# Mutations in a minibinder against proteasome subunit alpha

The target is proteasome subunit alpha from the Asgard group.

Target sequence: MLGPQSMGYDRSPLMYSPEGRIIQTEYARESVRRGSIAIGIKSKHGVVLAGLLRVVDLNEPDLKIHKISDTMQAIFAGVAADGRVLISRARLEAEIFKLTYSVPMDVRGLAIKIGDYVQVFTQQGGLRPFGVGMLFGGIDETGPSLQFVDPGGGVVSCKAKAMGEGDSEAIAYLKEKYSDELTTDEMIQIAKEAIHKAARDIELTDDSIAIEIMPYKA

Starting binder sequence: MAKELTDEQIEKLFENLLEKADDLSEALNAVLFVKRDYSDNPKFKELSEKSIAKVVNEFMEEGYTIEELKEKFKDYLPDVIDELEEIVKKN

Backbone model:
């Protein structure tokens, strides 16, 4: 008796063990890969966030790119409800920071705060990991900044990042085209093409792609 | 340089959180987080509880029960969500 159902029935006690938490984190990362493709690119000229808008039936499209503060925006891929919770938390942290310190919160500092919160859900029994990857992009005292937060709570500073369905194809294209000298117009076109690479089996229109630009004049 | 927030700054924070929220779920998440993490300050505690009650009442006008809200938010804020009924009754 070695079937998946007998091992799945035994998995309930594993949710409170290190092995079970590793399995849940792997499922959370799969939720990210099943999400609608999300792209971030930064250069010395700014940050671009872009993503594929999924419209089901006759519904209006959900917002893909979210304002966090006057200086930061975010995009996510994965479980939509989880992403909205983290967006709400990010807005809260940025607002309290600005009130407390009288300066805007930096992108990496915010990403670390969100990563710390996410990490709690990988360490405690009875909690499930967030099934979402987050990209925070913006301009702060360090210039353009792009920060990725994975479902395990890790934070990575990125020059460019793709996450979601088809991200391997998008990342390959981004690696081919990336330069820190890219203008915002070039980053927009590269992000659009990366989304096309990720969605190779689907006809896309310009209306299917959400884009936000955060330009920087050094 | 951290500074102590005034009551007026805290009041403005809650106005902004509720005004900028995209929907009731985002509003409730925000005020539940503040209740959880900032209630050592009495003004944060007071306004978070009043704001929670306001948002929950708006959910209930849309047809939700408190039990449905507890289920909806238990994965994100398990400790604070247990207090939901008392907060609403009090405010």
């Amino acid at each position: 008796m070695l079937g998946p159902q007998s091992m799945g029935y035994d998995r309930s006690p594993l949710m409170y063990s290190p092995e079970g938490r590793i399995i849940q984190t792997e499922y959370a990362r799969e939720s990210v890969r099943r999400g609608s493709i999300a792209i971030g690119i930064k250069s010395k000229h700014g940050v671009v966030l872009a993503g594929l808008l999924r419209v089901v039936d006759l519904n209006e499209p959900d917002l893909k790119i979210h304002k966090i503060s006057d200086t930061m925006q975010a995009i996510f891929a994965g479980v939509a409800a989880d992403g909205r919770v983290l967006i709400s938390r990010a807005r809260l942290e940025a607002e309290i920071f600005k009130l407390t310190y009288s300066v805007p919160m930096d992108v990496r500092g915010l990403a670390i705060k969100i990563g710390d919160y996410v990490q709690v859900f990988t360490q405690q029994g009875g909690l499930r990991p967030f099934g979402v990857g987050m990209l925070f992009g913006g301009i702060d005292e360090t210039g353009p900044s792009l920060q990725f937060v994975d479902p395990g709570g890790g934070v990575v500073s990125c020059k460019a990042k793709a996450m979601g369905e088809g991200d391997s194809e998008a990342i390959a294209y981004l690696k081919e085209k990336y330069s820190d000298e890219l203008t915002t117009d070039e980053m927009i076109q590269i992000a659009k093409e990366a989304i096309h690479k990720a969605a190779r089996d689907i006809e896309l229109t310009d209306d299917s792609i959400a884009i936000e630009i955060m330009p920087y004049k050094a | 340089m951290a500074k102590e927030l005034t009551d007026e700054q805290i009041e403005k924070l809650f106005e902004n959180l509720l005004e900028k929220a995209d929907d009731l779920s985002e509003a409730l998440n925000a005020v539940l987080f503040v209740k959880r993490d900032y209630s050592d300050n009495p003004k944060f505690k007071e306004l978070s509880e009043k704001s929670i009650a306001k948002v929950v009442n708006e959910f209930m006008e849309e047809g939700y029960t408190i039990e449905e809200l507890k289920e909806k938010f238990k994965d994100y804020l398990p400790d604070v969500i247990d207090e939901l009924e008392e907060i609403v009754k009090k405010n």

All structures and binding changes described here are computational predictions, not experimental observations.

## D22E+F33K

In the starting binder, loop residue Asp22 forms a salt bridge with target Arg91, and Phe33 in helix 2 lies against target Val85, Arg89, Leu92 and Tyr117. The predicted effect of D22E+F33K on binding is strongly detrimental. The mutant cannot be placed reliably on the target. Lysine probably suits the partly hydrophobic patch beside target Arg89 poorly, although the two mutations are not separated.

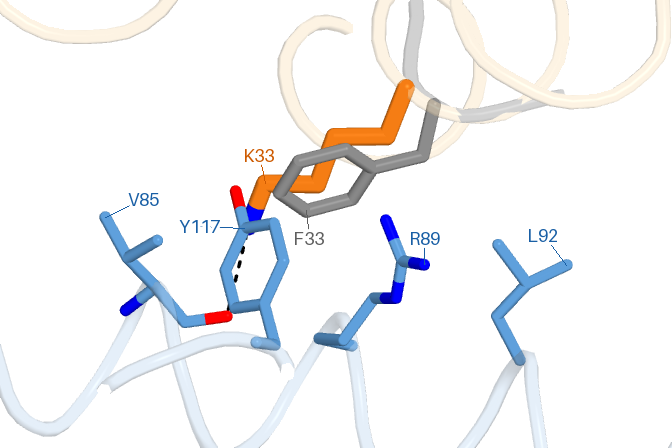
Binder F33K with target Val85, Arg89, Leu92 and Tyr117; in close-ups the old side chain is gray, the new one orange and the target's residues blue. The close-ups each come from a single predicted structure, whose polar contacts are dashed; the description keeps to bonds found in a majority of the models.

## L5Y+E26I

Binder Leu5, in the N-terminal loop, touches target Leu99, while Glu26 in helix 2 contacts target Ser88 and pairs with Arg91. L5Y+E26I is predicted to be affinity-enhancing and becomes the best design so far. Tyr5 still touches target Leu99 and adds a hydrogen bond to Thr100. Ile26 gives up the salt bridge but rests against target Arg84 and Ser88, keeping a backbone hydrogen bond to the latter. The added hydrogen bond, the nonpolar packing or both may account for the gain.

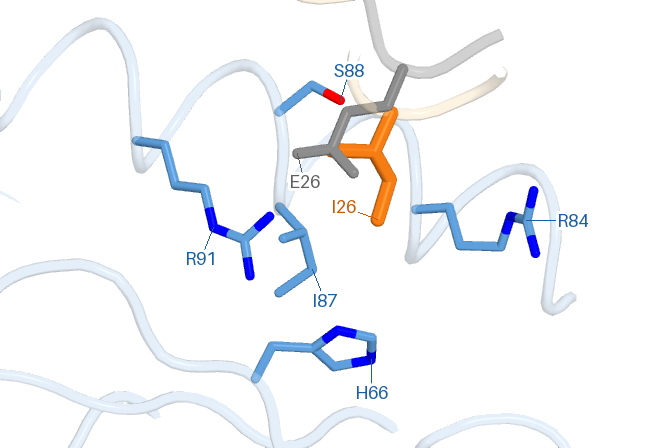
Binder E26I with target His66, Arg84, Ile87, Ser88 and Arg91.

## S25T+D75E

In the best design so far, Ser25 in helix 2 only grazes target Arg84 and Ser88, and Asp75 in helix 4 has marginal contact with target Phe121, Leu127 and Arg128. When S25T+D75E is introduced, the modelled complex is tighter, and both mutations are carried forward. Thr25 packs against target Arg84, and Glu75 forms a salt bridge with target Arg128. Each side chain gains a carbon while keeping its polar group, which plausibly helps it reach the target.

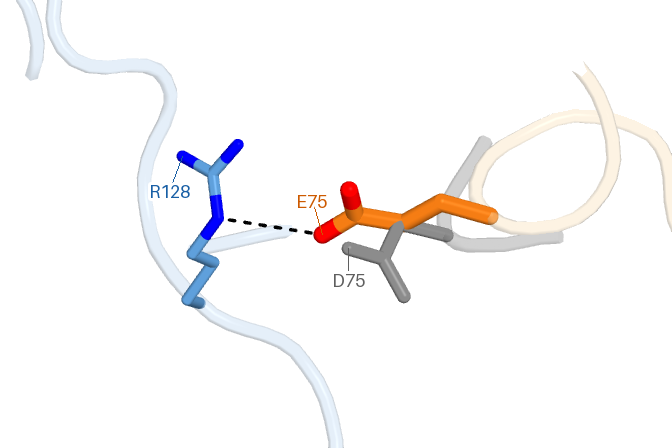
Binder D75E with target Arg128.

## N29H+K35Y

In binder helix 2, Asn29 touches target Val85 and Ser88, whereas Lys35 has no persistent partner on the target. N29H+K35Y is likely a large setback for predicted binding. His29 retains target Val85 but not Ser88, and Tyr35 stays unengaged. These small contact changes do not explain so large a decline.

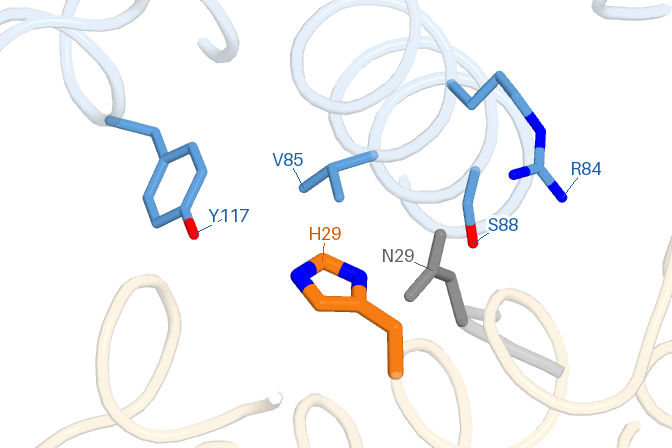
Binder N29H with target Arg84, Val85, Ser88 and Tyr117.

## N29H+D37E

The same replacement of binder Asn29 is paired with a mutation of Asp37, the helix 2 residue that forms a salt bridge with target Arg89. The computed effect of N29H+D37E on binding is strongly unfavorable. His29 again touches only target Val85, and Glu37 fails to hold the salt bridge despite its unchanged charge. That pairing may depend on the shorter reach of aspartate, though His29 could share responsibility for the decline.

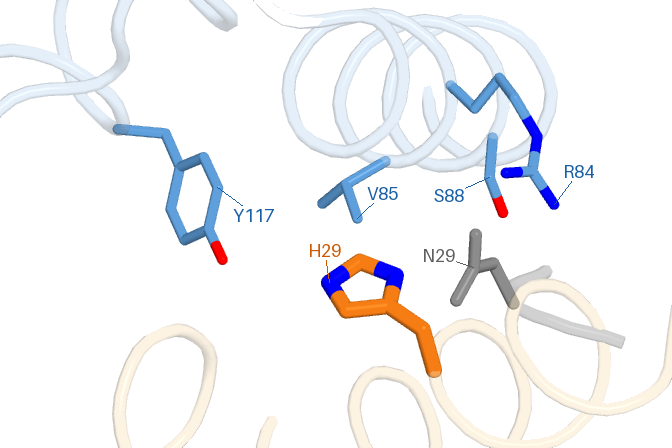
Binder N29H beside target Arg84, Val85, Ser88 and Tyr117.

## K3E+K20L

Binder Lys3, in the N-terminal loop, hydrogen-bonds to target Ser102, and Lys20 in helix 1 makes a backbone hydrogen bond to target Arg91. The prediction classes K3E+K20L as affinity-reducing, and the pair is not kept. Glu3 exchanges its hydrogen bond for contact with target Thr100. Leu20 preserves the backbone bond and adds packing against target Lys67 and Arg91. Because position 20 gains contacts, the loss of Lys3 is the more plausible cause.

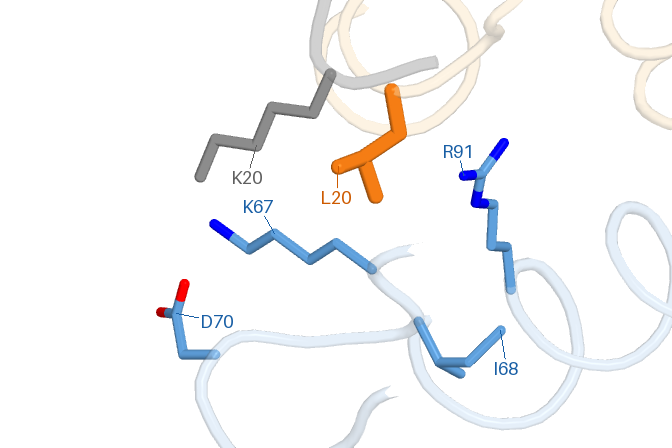
Binder K20L with target Lys67, Ile68, Asp70 and Arg91.

## K20L+L77H

Binder Lys20, with its backbone bond to target Arg91, now changes together with Leu77, a loop residue without stable target contact. With K20L+L77H, the complex is predicted to be tighter, and this mutant becomes the best design so far. Leu20 again lies against target Lys67 and Arg91, while His77 remains unengaged. Leucine probably suits the aliphatic stems of these basic residues and removes a positive charge near them. The opposite outcomes of the two K20L mutants show that the accompanying mutation also matters.

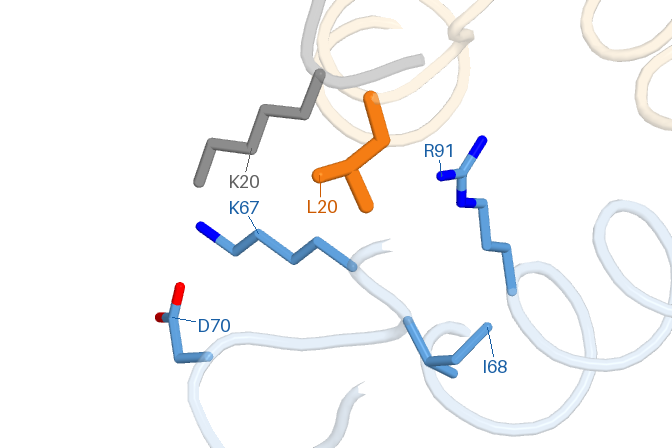
Binder K20L beside target Lys67, Ile68, Asp70 and Arg91.

## Y5L+E68D

Binder Tyr5 touches target Leu99 and hydrogen-bonds to Thr100, while Glu68 in helix 4 has no lasting target contact. Y5L+E68D is likely a setback for computed binding. Leu5 contacts both target residues but its side chain cannot hydrogen-bond, and Asp68 finds no partner. This suggests that a polar group on the large side chain at position 5 is useful.

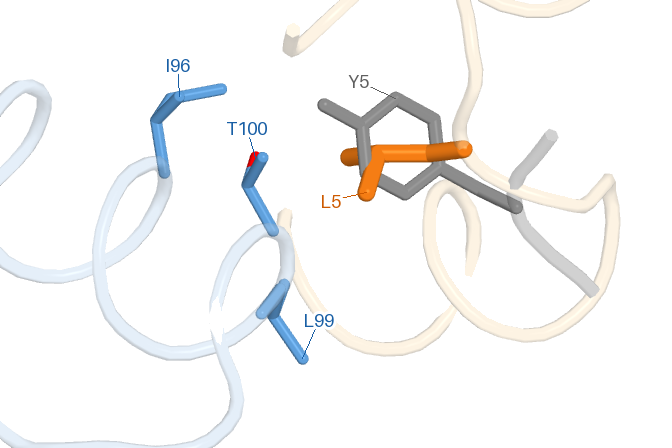
Binder Y5L with target Ile96, Leu99 and Thr100.

## N29H+N41D

In the best design so far, Asn29 touches target Val85, and loop residue Asn41 has no regular contact with the target. The predicted effect of N29H+N41D on binding is essentially neutral, and the pair is not adopted. His29 maintains the contact and Asp41 adds none. Histidine is thus tolerated here, which points to K35Y and D37E in the earlier declines, although the surrounding design has since changed.

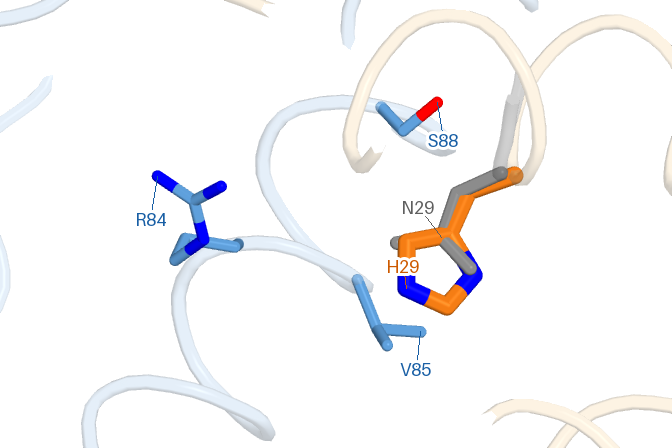
Binder N29H with target Arg84, Val85 and Ser88.

## A2P+N29H

Binder Ala2, in the N-terminal loop, has no stable target contact at this stage, and Asn29 rests against target Val85. A2P+N29H is computed to be roughly affinity-neutral, leaving the best design so far unchanged. Pro2 stays free of the target, and His29 again meets target Val85. Neither position appears to gain or lose much.

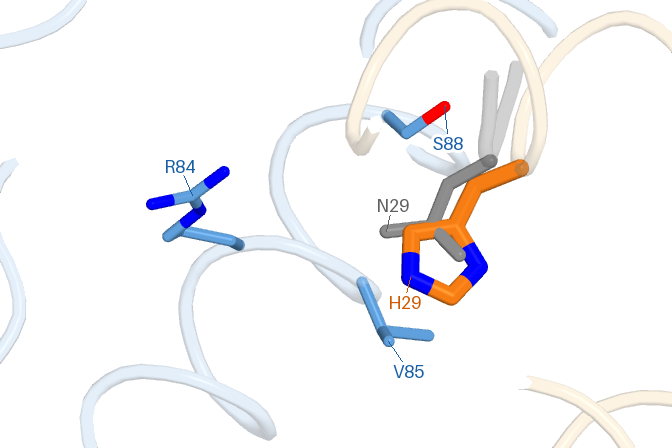
Binder N29H beside target Arg84, Val85 and Ser88.

## Y38L+Y76V

Binder Tyr38 in helix 2 contacts target Ile96. Tyr76 in helix 4 lies against target Ala81, Val85 and Phe130 and hydrogen-bonds to Asp82. When Y38L+Y76V is introduced, the complex is expected to be far weaker. No reliable binding arrangement emerges. The smaller side chains probably cannot cover the same surfaces, and valine lacks the hydroxyl, but the loss cannot be assigned to either mutation alone.

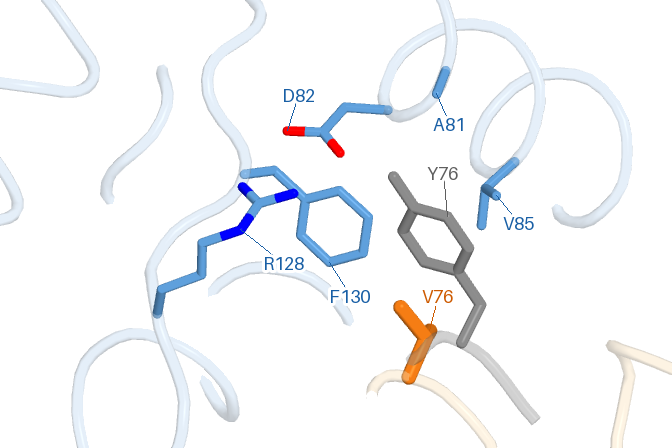
Binder Y76V, superimposed on the earlier design's pose, with target Ala81, Asp82, Val85, Arg128 and Phe130.

## I26T+N29F

In binder helix 2, Ile26 touches target Arg84 and Ile87 and makes a backbone hydrogen bond to Ser88, while Asn29 meets target Val85. I26T+N29F is likely a wash for predicted binding and is not retained. Thr26 loses only target Ile87, and Phe29 reaches target Arg84 as well as Val85. Packing gained at one position may offset packing lost at the other, or both changes may matter little.

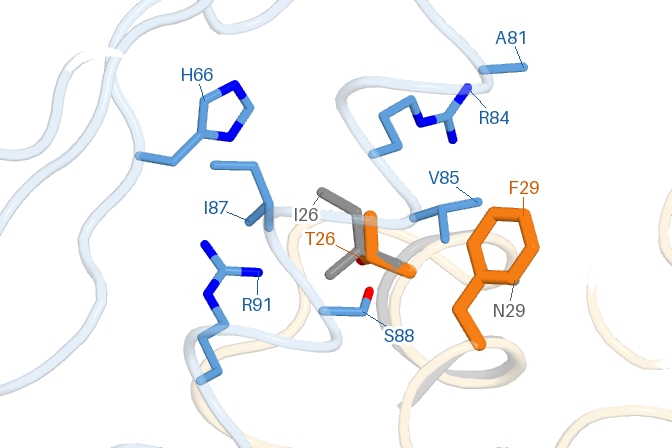
Binder I26T+N29F with target residues including Arg84, Val85, Ile87 and Ser88.

## Y5W+L17F

Binder Tyr5 engages target Leu99 and Thr100, and Leu17 in helix 1 sits against target Arg91, Leu92 and Glu95. The modelled effect of Y5W+L17F on binding is detrimental. Trp5 reproduces both the packing and the hydrogen bond of tyrosine, whereas Phe17 loses target Glu95. A rigid ring may fit position 17 less well than leucine, though a cost from the bulkier tryptophan is also possible.

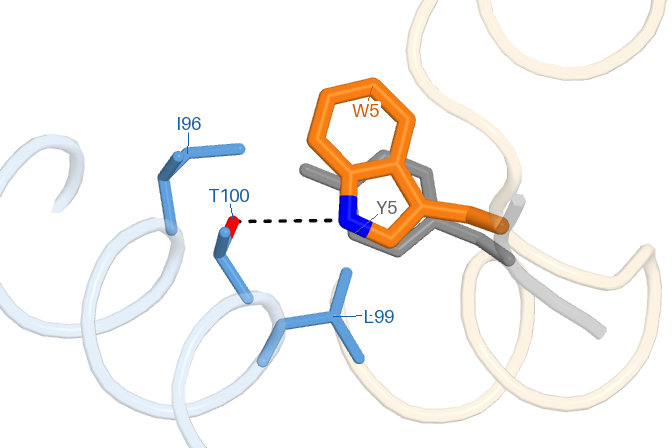
Binder Y5W with target Ile96, Leu99 and Thr100.

## L17P+E75D

This mutant alters binder Leu17, which touches target Arg91, Leu92 and Glu95, and binder Glu75, the partner of target Arg128. L17P+E75D is predicted to be strongly affinity-reducing. Pro17 holds no stable contact, and nearby binder Asn16 and Leu20 lose interactions too. Asp75 merely brushes target Phe121. Proline, lacking a backbone amide hydrogen, probably distorts helix 1, while the shorter acid seems to reach the arginine less reliably.

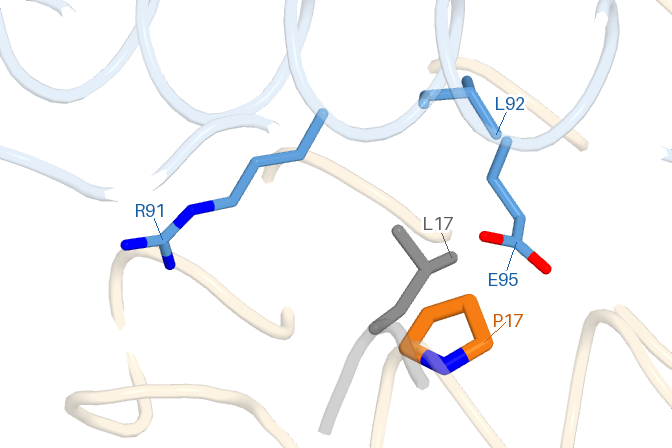
Binder L17P with target Arg91, Leu92 and Glu95.

## L20D+F33D

Binder Leu20 lies against target Lys67 and Arg91, and binder Phe33 covers target Val85, Ser88, Arg89 and Tyr117. With L20D+F33D, the computed complex is weaker. Asp20 keeps only the backbone bond to target Arg91, and Asp33 trades the ring's contacts for a salt bridge with target Arg89. Complementary charge apparently does not make up for lost nonpolar packing, even beside basic residues.

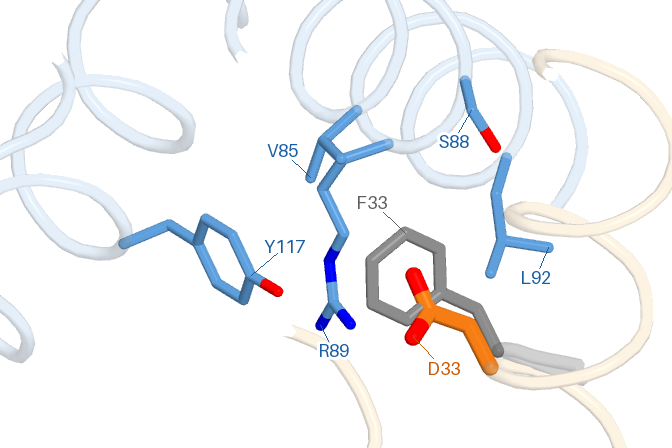
Binder F33D with target Val85, Ser88, Arg89, Leu92 and Tyr117.

## K3S+N29T

In the best design so far, Lys3 rests against target Thr100, and Asn29 against target Val85. K3S+N29T is likely a step back in predicted affinity. Ser3 disengages, while Thr29 touches target Val85 and Ser88. Serine may be too short at position 3, and β-branched threonine may be a poor fit at this point in helix 2.

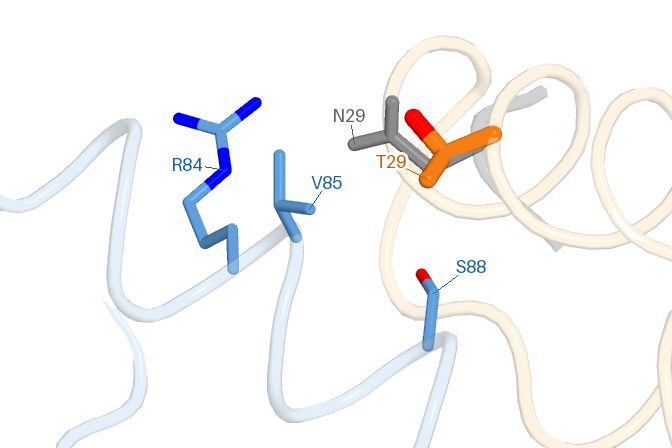
Binder N29T with target Arg84, Val85 and Ser88.

## L20E+E75N

Binder Leu20 contacts target Lys67 and Arg91, and binder Glu75 pairs with target Arg128. The expected effect of L20E+E75N on binding is unfavorable. Glu20 retains the backbone bond to target Arg91 but loses the packing and brings its negative charge near target Glu95. Neutral Asn75 only skims target Phe121, Leu127 and Arg128. Lost packing, repulsion and the missing salt bridge could all contribute.

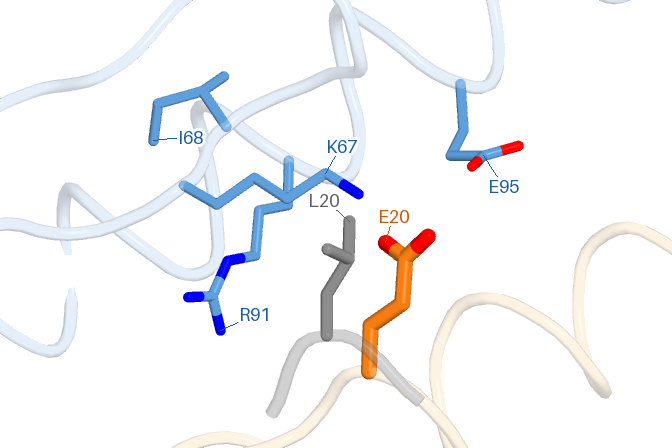
Binder L20E with target Lys67, Ile68, Arg91 and Glu95.

## Y38R+E75D

Binder Tyr38 leans on target Ile96, and binder Glu75 forms the salt bridge with target Arg128. The prediction marks Y38R+E75D as strongly affinity-reducing. The mutant's position on the target is too uncertain to assign contacts. A charged arginine facing a hydrophobic residue, combined with a shortened acid at position 75, may loosen separate parts of the interface at once.

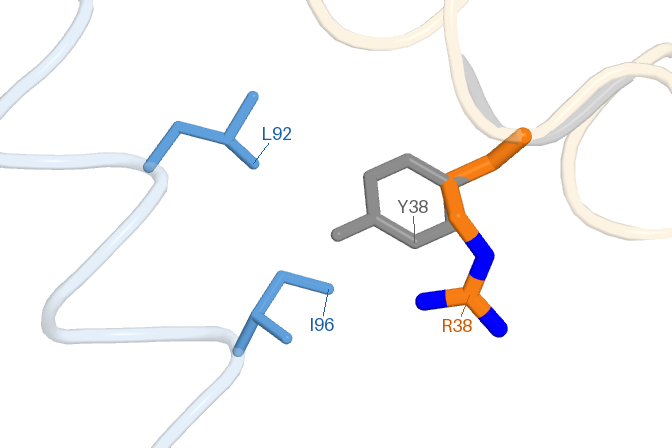
Binder Y38R, superimposed on the earlier design's pose, with target Leu92 and Ile96.

## L5Y+K20L+S25T+E26I+D75E+L77H

The best design overall combines L5Y+E26I, S25T+D75E and K20L+L77H. It is predicted to bind far better than the starting design, and its interface is modelled with confidence.

Final binder sequence: MAKEYTDEQIEKLFENLLELADDLTIALNAVLFVKRDYSDNPKFKELSEKSIAKVVNEFMEEGYTIEELKEKFKEYHPDVIDELEEIVKKN

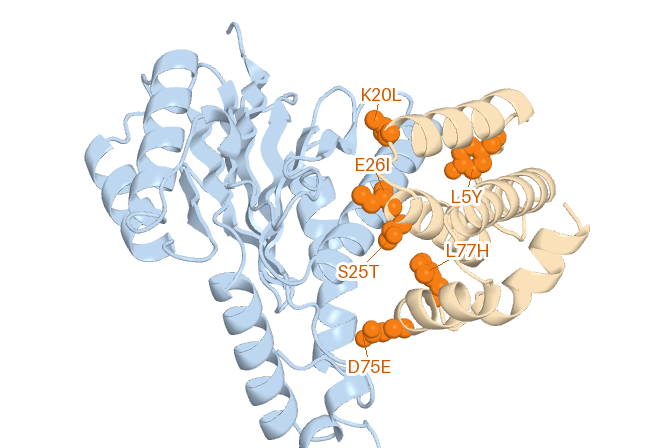
The whole final complex, with the target pale blue, the binder pale orange and the side chains that differ from the start as orange spheres.

The predictions favor a binder that covers the target's helical surface from Ala81 to Thr100 with nonpolar and aromatic side chains, although each positional preference is inferred from paired mutations. Binder Leu17, Leu20 and Ile26 supply aliphatic packing, much of it against target arginine and lysine residues. Aromatic rings suit binder position 33 near target Val85 and Tyr117, and position 38 on target Ile96. Tyrosines at binder positions 5 and 76 combine packing with hydrogen bonds to target Thr100 and Asp82, respectively, while binder Lys3 and Thr25 add further contact.

Around this packing, the favored design pairs acids with target arginines: binder Asp22 with Arg91, Asp23 with Arg84, Asp37 with Arg89 and Glu75 with Arg128. Length appears to matter, with aspartate preferred at position 37 and glutamate at 75. Binder position 29 accepts histidine or phenylalanine in some combinations, without predicted benefit. The predictions argue against charged residues at binder positions 20, 33 and 38, proline at 17, and smaller aliphatic replacements for the interface tyrosines.